Scientist: The target is a J domain-containing protein: MNDYFKDEISKYIFYLVELKGKLQLDFLGVNITHYSNKKVAERWYKEIVKLIHPDKCNHPKATEAMQALEKLYSGMK

The starting nanobody, numbered sequentially along its chain, is: QVQLVESGGGVVQAGGSLRLSCAASGSTSSILLWAWYRQAPGNVRRLVAAISAKTGTTNYEDSVRGRFTISRDNAENTVSLQMNSLKPEDTAIYYCNVPSRSGPGGLFSFSWGQGTQVTVSS

Backbone model:
Amino acid sequence: MNDYFKDEISKYIFYLVELKGKLQLDFLGVNITHYSNKKVAERWYKEIVKLIHPDKCNHPKATEAMQALEKLYSGMK
Amino acid sequence: QVQLVESGGGVVQAGGSLRLSCAASGSTSSILLWAWYRQAPGNVRRLVAAISAKTGTTNYEDSVRGRFTISRDNAENTVSLQMNSLKPEDTAIYYCNVPSRSGPGGLFSFSWGQGTQVTVSS
């Protein structure tokens, strides 16, 4: 299981830390329904947290990625 | 899997221009975006510019905005970085990077080239 998701962890951390703006949102799969449907936004948020939360992964940029994710999610509530 | 070959690096005077190119081969239909990174001596590798393969949407590091232009050619499977008004602080090894879905079962992966040296002398 961990080996199966290793590239997914790196993918989400890359999108959250390195990209910004529209490019970032496009690659994170964010669209208008994240801003109009709280269940969609919450599901999206929880699925990413499962992969990148510092308690769950040792990636050196996991904390930075979580901060970026929290900022994006705060705009969806 | 995707293989990448960078070219176009060299030595140039401050204020000059260079054009970097990166050619991809292999599982190129899985390329999601193209990125250029650079690594100056003693520093970590940092993103310089990125472009979506599908949409052409771009993103630039602040210090290069207005001076560097990233472009891609989907038919040739290449990405280029036009670097204008070069400064000594642009001296670095420049790397092409493509995150793509090329692993078993469509897993996301990263591919890197070998890097090309850019040296800007004052």

All structures and binding effects here are predicted, and no binder has been made or tested.

Could phenylalanine in place of the binder's Leu33, with alanine in place of Ser52, boost binding?

Colleague: No, it likely reduces binding. Leu33 lies against the target's Phe14, Leu19 and Phe27, and Ser52 also meets Phe27. The mutant has no reliable pose; perhaps another ring crowds this hydrophobic patch.

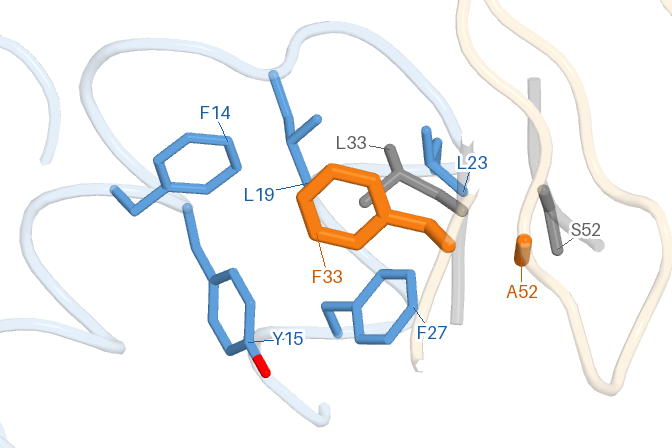
Phe33 and Ala52 near target Phe14, Leu19 and Phe27, with old side chains gray, new ones orange and target residues blue. Dashes in these pictures mark polar contacts in a single prediction; only those that persist from model to model count as bonds in the text.

Scientist: Does the binder do better with isoleucine in place of Leu33, alanine in place of Ser52 and aspartate in place of Asn59?

Colleague: No, it is predicted to bind about the same. In a shifted pose, Ile33 trades the target's Leu19 for Tyr15, and Ala52 still touches Phe27. Asp59 rests against target Lys20 and Leu23 without asparagine's hydrogen bond to the Lys20 backbone. Alanine's tolerance here points to Phe33 as the earlier problem.

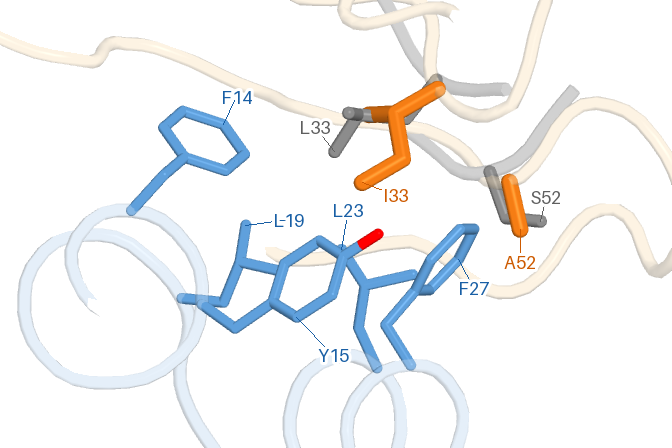
Ile33 and Ala52 near target Phe14, Tyr15 and Phe27.

Scientist: Is arginine in place of Gly106, with histidine in place of Leu107, an upgrade?

Colleague: Yes, a predicted upgrade, and this becomes the best design so far. Leu107 leans on the target's Tyr4, whereas His107 hydrogen-bonds to its Asp7, suggesting that a polar group suits this acidic spot. Position 106 makes no lasting contact either way.

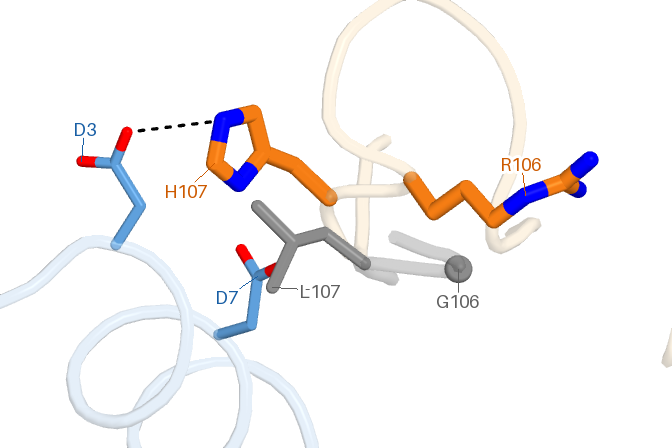
Arg106 and His107 near target Asp3 and Asp7, with the old binder overlaid on the new pose.

Scientist: Is it bad news to put arginine in place of Pro99, serine in place of Pro104 and tryptophan in place of Phe108?

Colleague: Yes, binding is expected to weaken. In the binder's CDR3 loop, Pro99 meets the target's Phe14, Pro104 has no stable contact, and Phe108 spreads across target Asp7, Ser10, Lys11, Phe14 and Tyr15. The mutant's placement is uncertain, and no single mutation can be blamed.

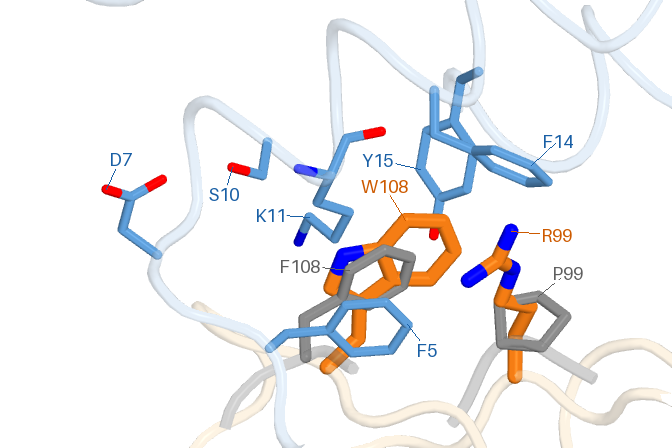
Arg99 and Trp108 near target Lys11, Phe14 and Tyr15.

Scientist: Would it bind better or worse with tryptophan in place of Leu32 and leucine in place of Phe110?

Colleague: Much worse, the predictions say. Leu32 sits against the target's Phe27, and Phe110 against its Phe14. Two hydrophobic contacts change size at once, and no convincing pose emerges to show which matters.

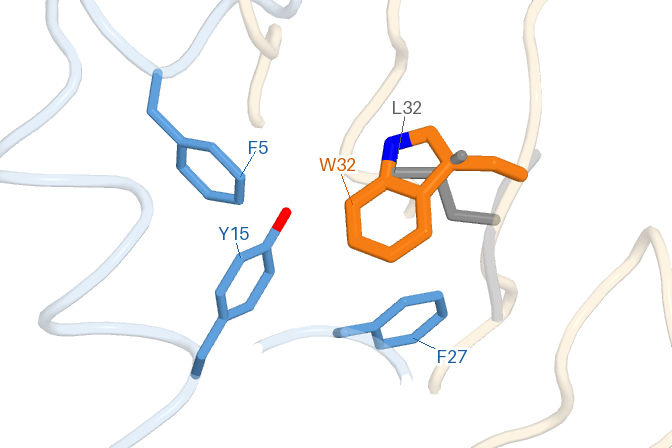
Trp32 near target Phe5, Tyr15 and Phe27.

Scientist: Could tyrosine in place of His107 and leucine in place of Phe108 strengthen binding?

Colleague: No, it likely weakens binding sharply. The mutations replace the histidine bonded to the target's Asp7 and the ring covering the neighboring helix surface. Leucine may cover too little, though the model is too uncertain to show that.

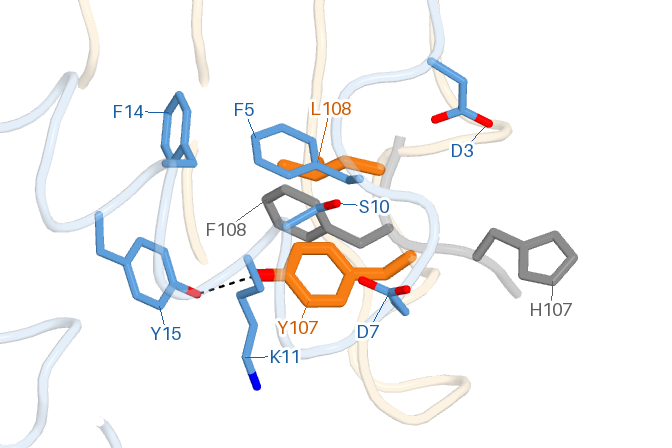
Tyr107 and Leu108 near target Asp7, Lys11 and Tyr15.

Scientist: Does it bind better with proline in place of Leu32, tyrosine in place of Ser52 and alanine in place of Thr57?

Colleague: No, far worse by prediction, with no dependable pose. Beforehand, Leu32 contacts the target's Phe27, Ser52 grazes its Leu23 and Phe27, and Thr57 lies along its Lys22 and Leu23. Proline could distort CDR1, tyrosine could crowd the interface, and alanine offers less surface.

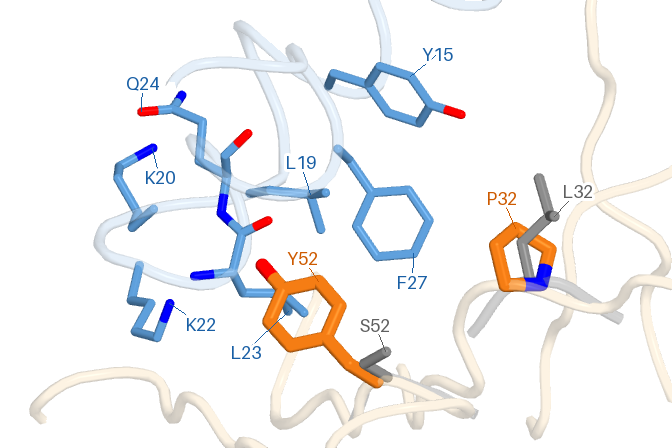
Pro32 and Tyr52 overlaid on the earlier pose, near target Leu23 and Phe27.

Scientist: Are tryptophans in place of Pro99 and Phe108, with tyrosine in place of Arg106, an improvement?

Colleague: No, they are a large predicted downgrade. Arg106 has no persistent contact to lose, but Pro99 and Phe108 both touch the target's Phe14. Two tryptophans there may be too bulky, although the mutant cannot be placed with confidence.

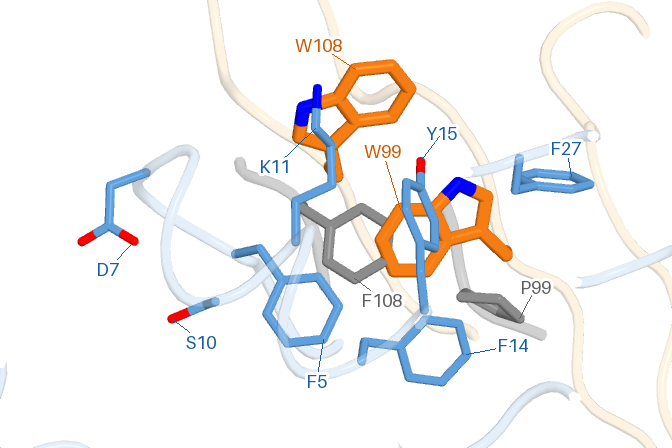
Trp99 and Trp108 near target Lys11, Phe14 and Tyr15.

Scientist: Is methionine in place of Asn59, with valine in place of Phe110, bad for binding?

Colleague: No, it is good news in the predictions, and now the best design so far. Met59 adds the target's Leu19 to asparagine's contacts with Lys20 and Leu23, as suits a flexible hydrophobic chain. Val110 gives up target Phe14. The pose shifts, bringing the binder's Leu33 onto target Leu19 and Leu23, and its Leu47 onto target Glu18. That packing may outweigh the hydrogen bonds lost from binder Tyr37 to Glu18 and binder His107 to Asp7.

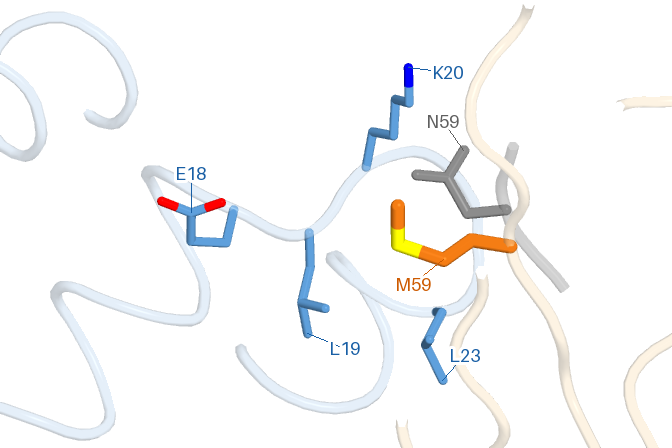
Met59 near target Leu19, Lys20 and Leu23.

Scientist: Would binding be better or worse after putting methionine in place of Thr55 and tyrosine in place of Phe108?

Colleague: Worse, according to the model. Position 55 only brushes the target's Asp26 either way, while Tyr108 keeps target Lys11 and adds Asp7. These contacts do not explain the decline.

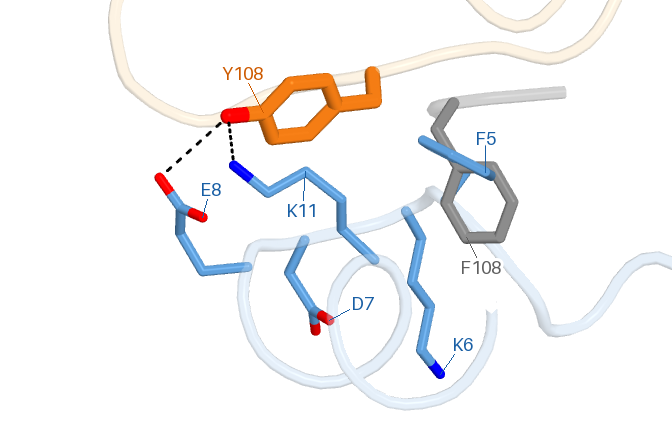
Tyr108 near target Asp7 and Lys11, with the old binder overlaid on the new pose.

Scientist: Could tryptophan in place of Leu32, tyrosine in place of Gly105 and valine in place of Phe108 raise affinity?

Colleague: No, it likely lowers it greatly. Trp32 reaches the target's Phe5 and Tyr15 as well as Phe27, but Val108 loses target Lys11, and position 105 still holds nothing. The binder's Leu33 and Pro99 leave target Leu19 and Phe14, respectively, and its Ser100 loses a hydrogen bond to target Tyr15. Binder Arg101 also nears Lys11, a like charge. One larger contact apparently cannot offset all that.

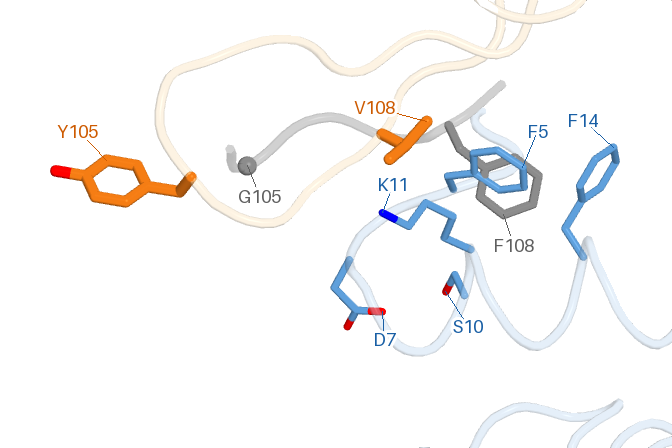
Tyr105 and Val108 near target Asp7, Lys11 and Phe14.

Scientist: Does it bind better with isoleucine in place of Ser52 and lysines in place of Arg106 and His107?

Colleague: No, the computed binding is much worse, and the pose is unreliable. Ser52 fits against the target's Phe27, where a branched chain may lack room. Arg106 and His107 only skim target Asp7, and whether the lysines could pair with it is unclear.

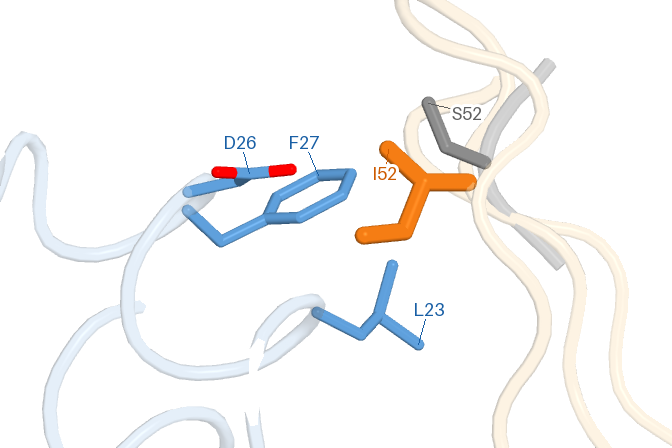
Ile52 overlaid on the earlier pose, near target Leu23, Asp26 and Phe27.

Scientist: Is asparagine in place of Met59, with serine in place of Arg106, a step up?

Colleague: No, a predicted step down. Asn59 hydrogen-bonds to the backbone of the target's Lys20 and keeps Leu23, but loses Leu19. Ser106 drops arginine's faint contact with target Asp7. Hydrophobic coverage may be worth more than that bond, but the lost positive charge could also matter.

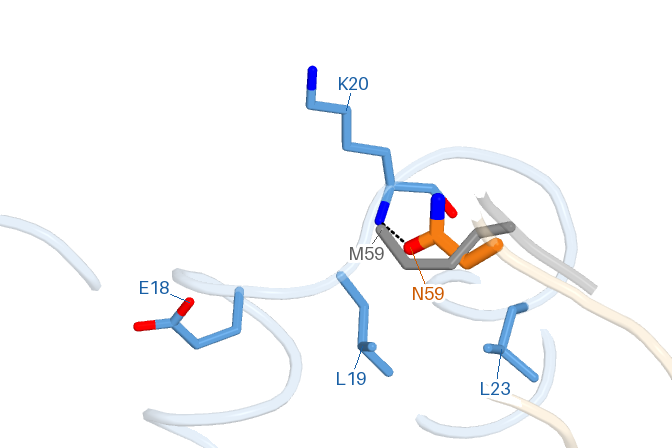
Asn59 near target Leu19, Lys20 and Leu23.

Scientist: Is it harmful to put arginine in place of Pro99, histidine in place of Gly105 and arginine in place of His107?

Colleague: No, it is predicted to help, making this the best design so far. Where His107 hardly reaches the target's Asp7, Arg107 forms a salt bridge, plausibly through its length and positive charge. Arg99 keeps proline's contact with target Phe14, and His105 gains a light touch on target Tyr4. The pose moves, parting binder Leu47 from target Glu18 and binder Ser100 from target Tyr15.

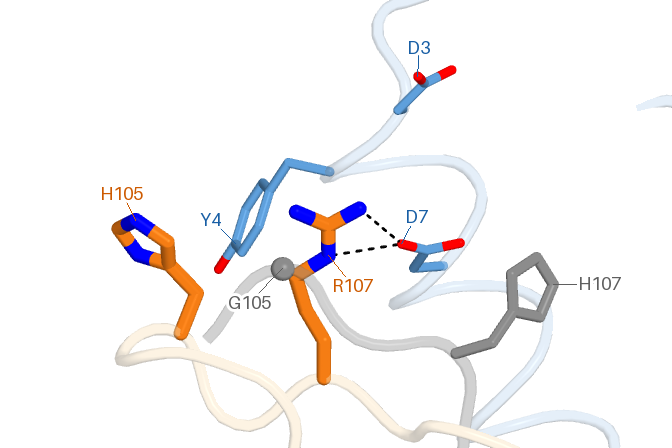
His105 and Arg107 near target Tyr4 and Asp7, with the old binder overlaid on the new pose.

Scientist: Would it bind better or worse with proline in place of Arg99 and serine in place of His105?

Colleague: Worse, the model suggests. Pro99 still meets the target's Phe14, but Ser105 misses Tyr4. The binder's Leu47 contact and Ser100 hydrogen bond return, yet the unchanged Arg107 loses its salt bridge to target Asp7. Arg99, His105 or both may help position the loop for that pairing.

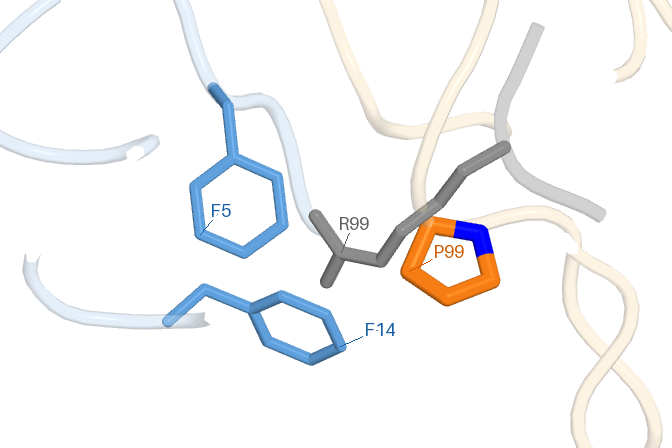
Pro99 near target Phe5 and Phe14.

Scientist: Could histidine in place of Arg107 and tryptophan in place of Phe108 boost binding?

Colleague: No, binding likely stays level, so neither is kept. His107 exchanges the salt bridge with the target's Asp7 for a hydrogen bond and also meets Tyr4. Trp108 adds target Phe14 to phenylalanine's Lys11 and Tyr15. The effects may cancel, and tryptophan seems tolerable in this setting.

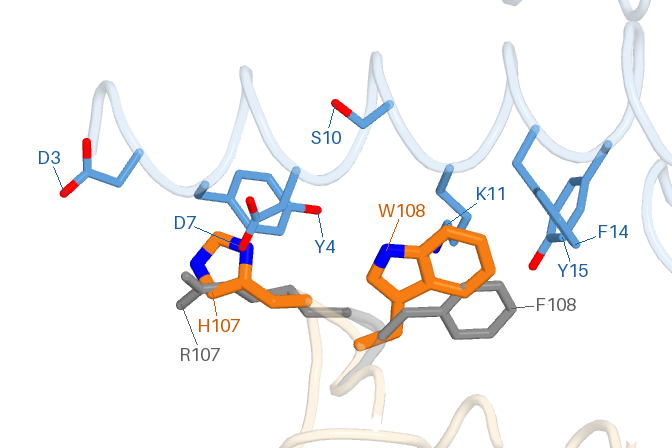
His107 and Trp108 near target Tyr4, Asp7, Lys11, Phe14 and Tyr15.

Scientist: Which design is best overall?

Colleague: The one carrying Met59, Arg99, His105, Arg106, Arg107 and Val110. It is predicted to bind far better than the start, with moderate confidence in its interface.

Its sequence is: QVQLVESGGGVVQAGGSLRLSCAASGSTSSILLWAWYRQAPGNVRRLVAAISAKTGTTMYEDSVRGRFTISRDNAENTVSLQMNSLKPEDTAIYYCNVRSRSGPHRRFSVSWGQGTQVTVSS

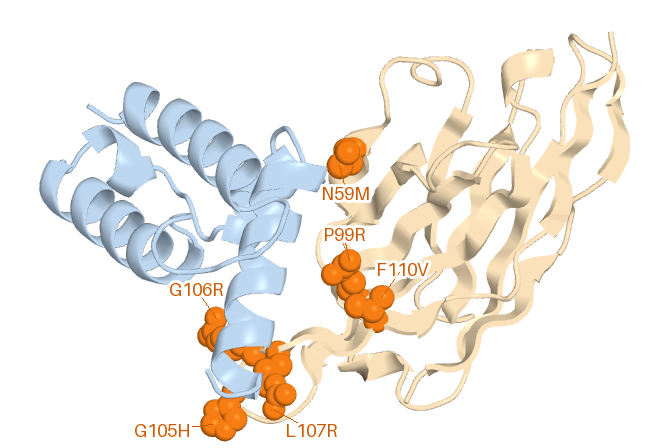
The final complex, with the target pale blue, the binder pale orange and side chains that differ from the start as orange spheres.

Scientist: What does this target want from a binder?

Colleague: The predictions favor hydrophobic coverage with a polar contact to Asp7. On the binder, that means leucine-sized chains at 32 and 33 against the target's Phe27, with 33 also reaching Phe14 and Leu23. Thr57 and Met59 cover the target from Leu19 to Leu23, beside a salt bridge from binder Asp62 to target Lys20.

In CDR3, they favor arginine or histidine at 107 for target Asp7, supported by Arg99 on target Phe14 and His105 nearby. Phenylalanine, or sometimes tryptophan, at 108 covers target Lys11 and Tyr15.

They disfavor designs with large rings at 32 or 33, bulk at 52, or leucine, valine or tyrosine at 108. Because mutations come in groups, each preference remains an inference.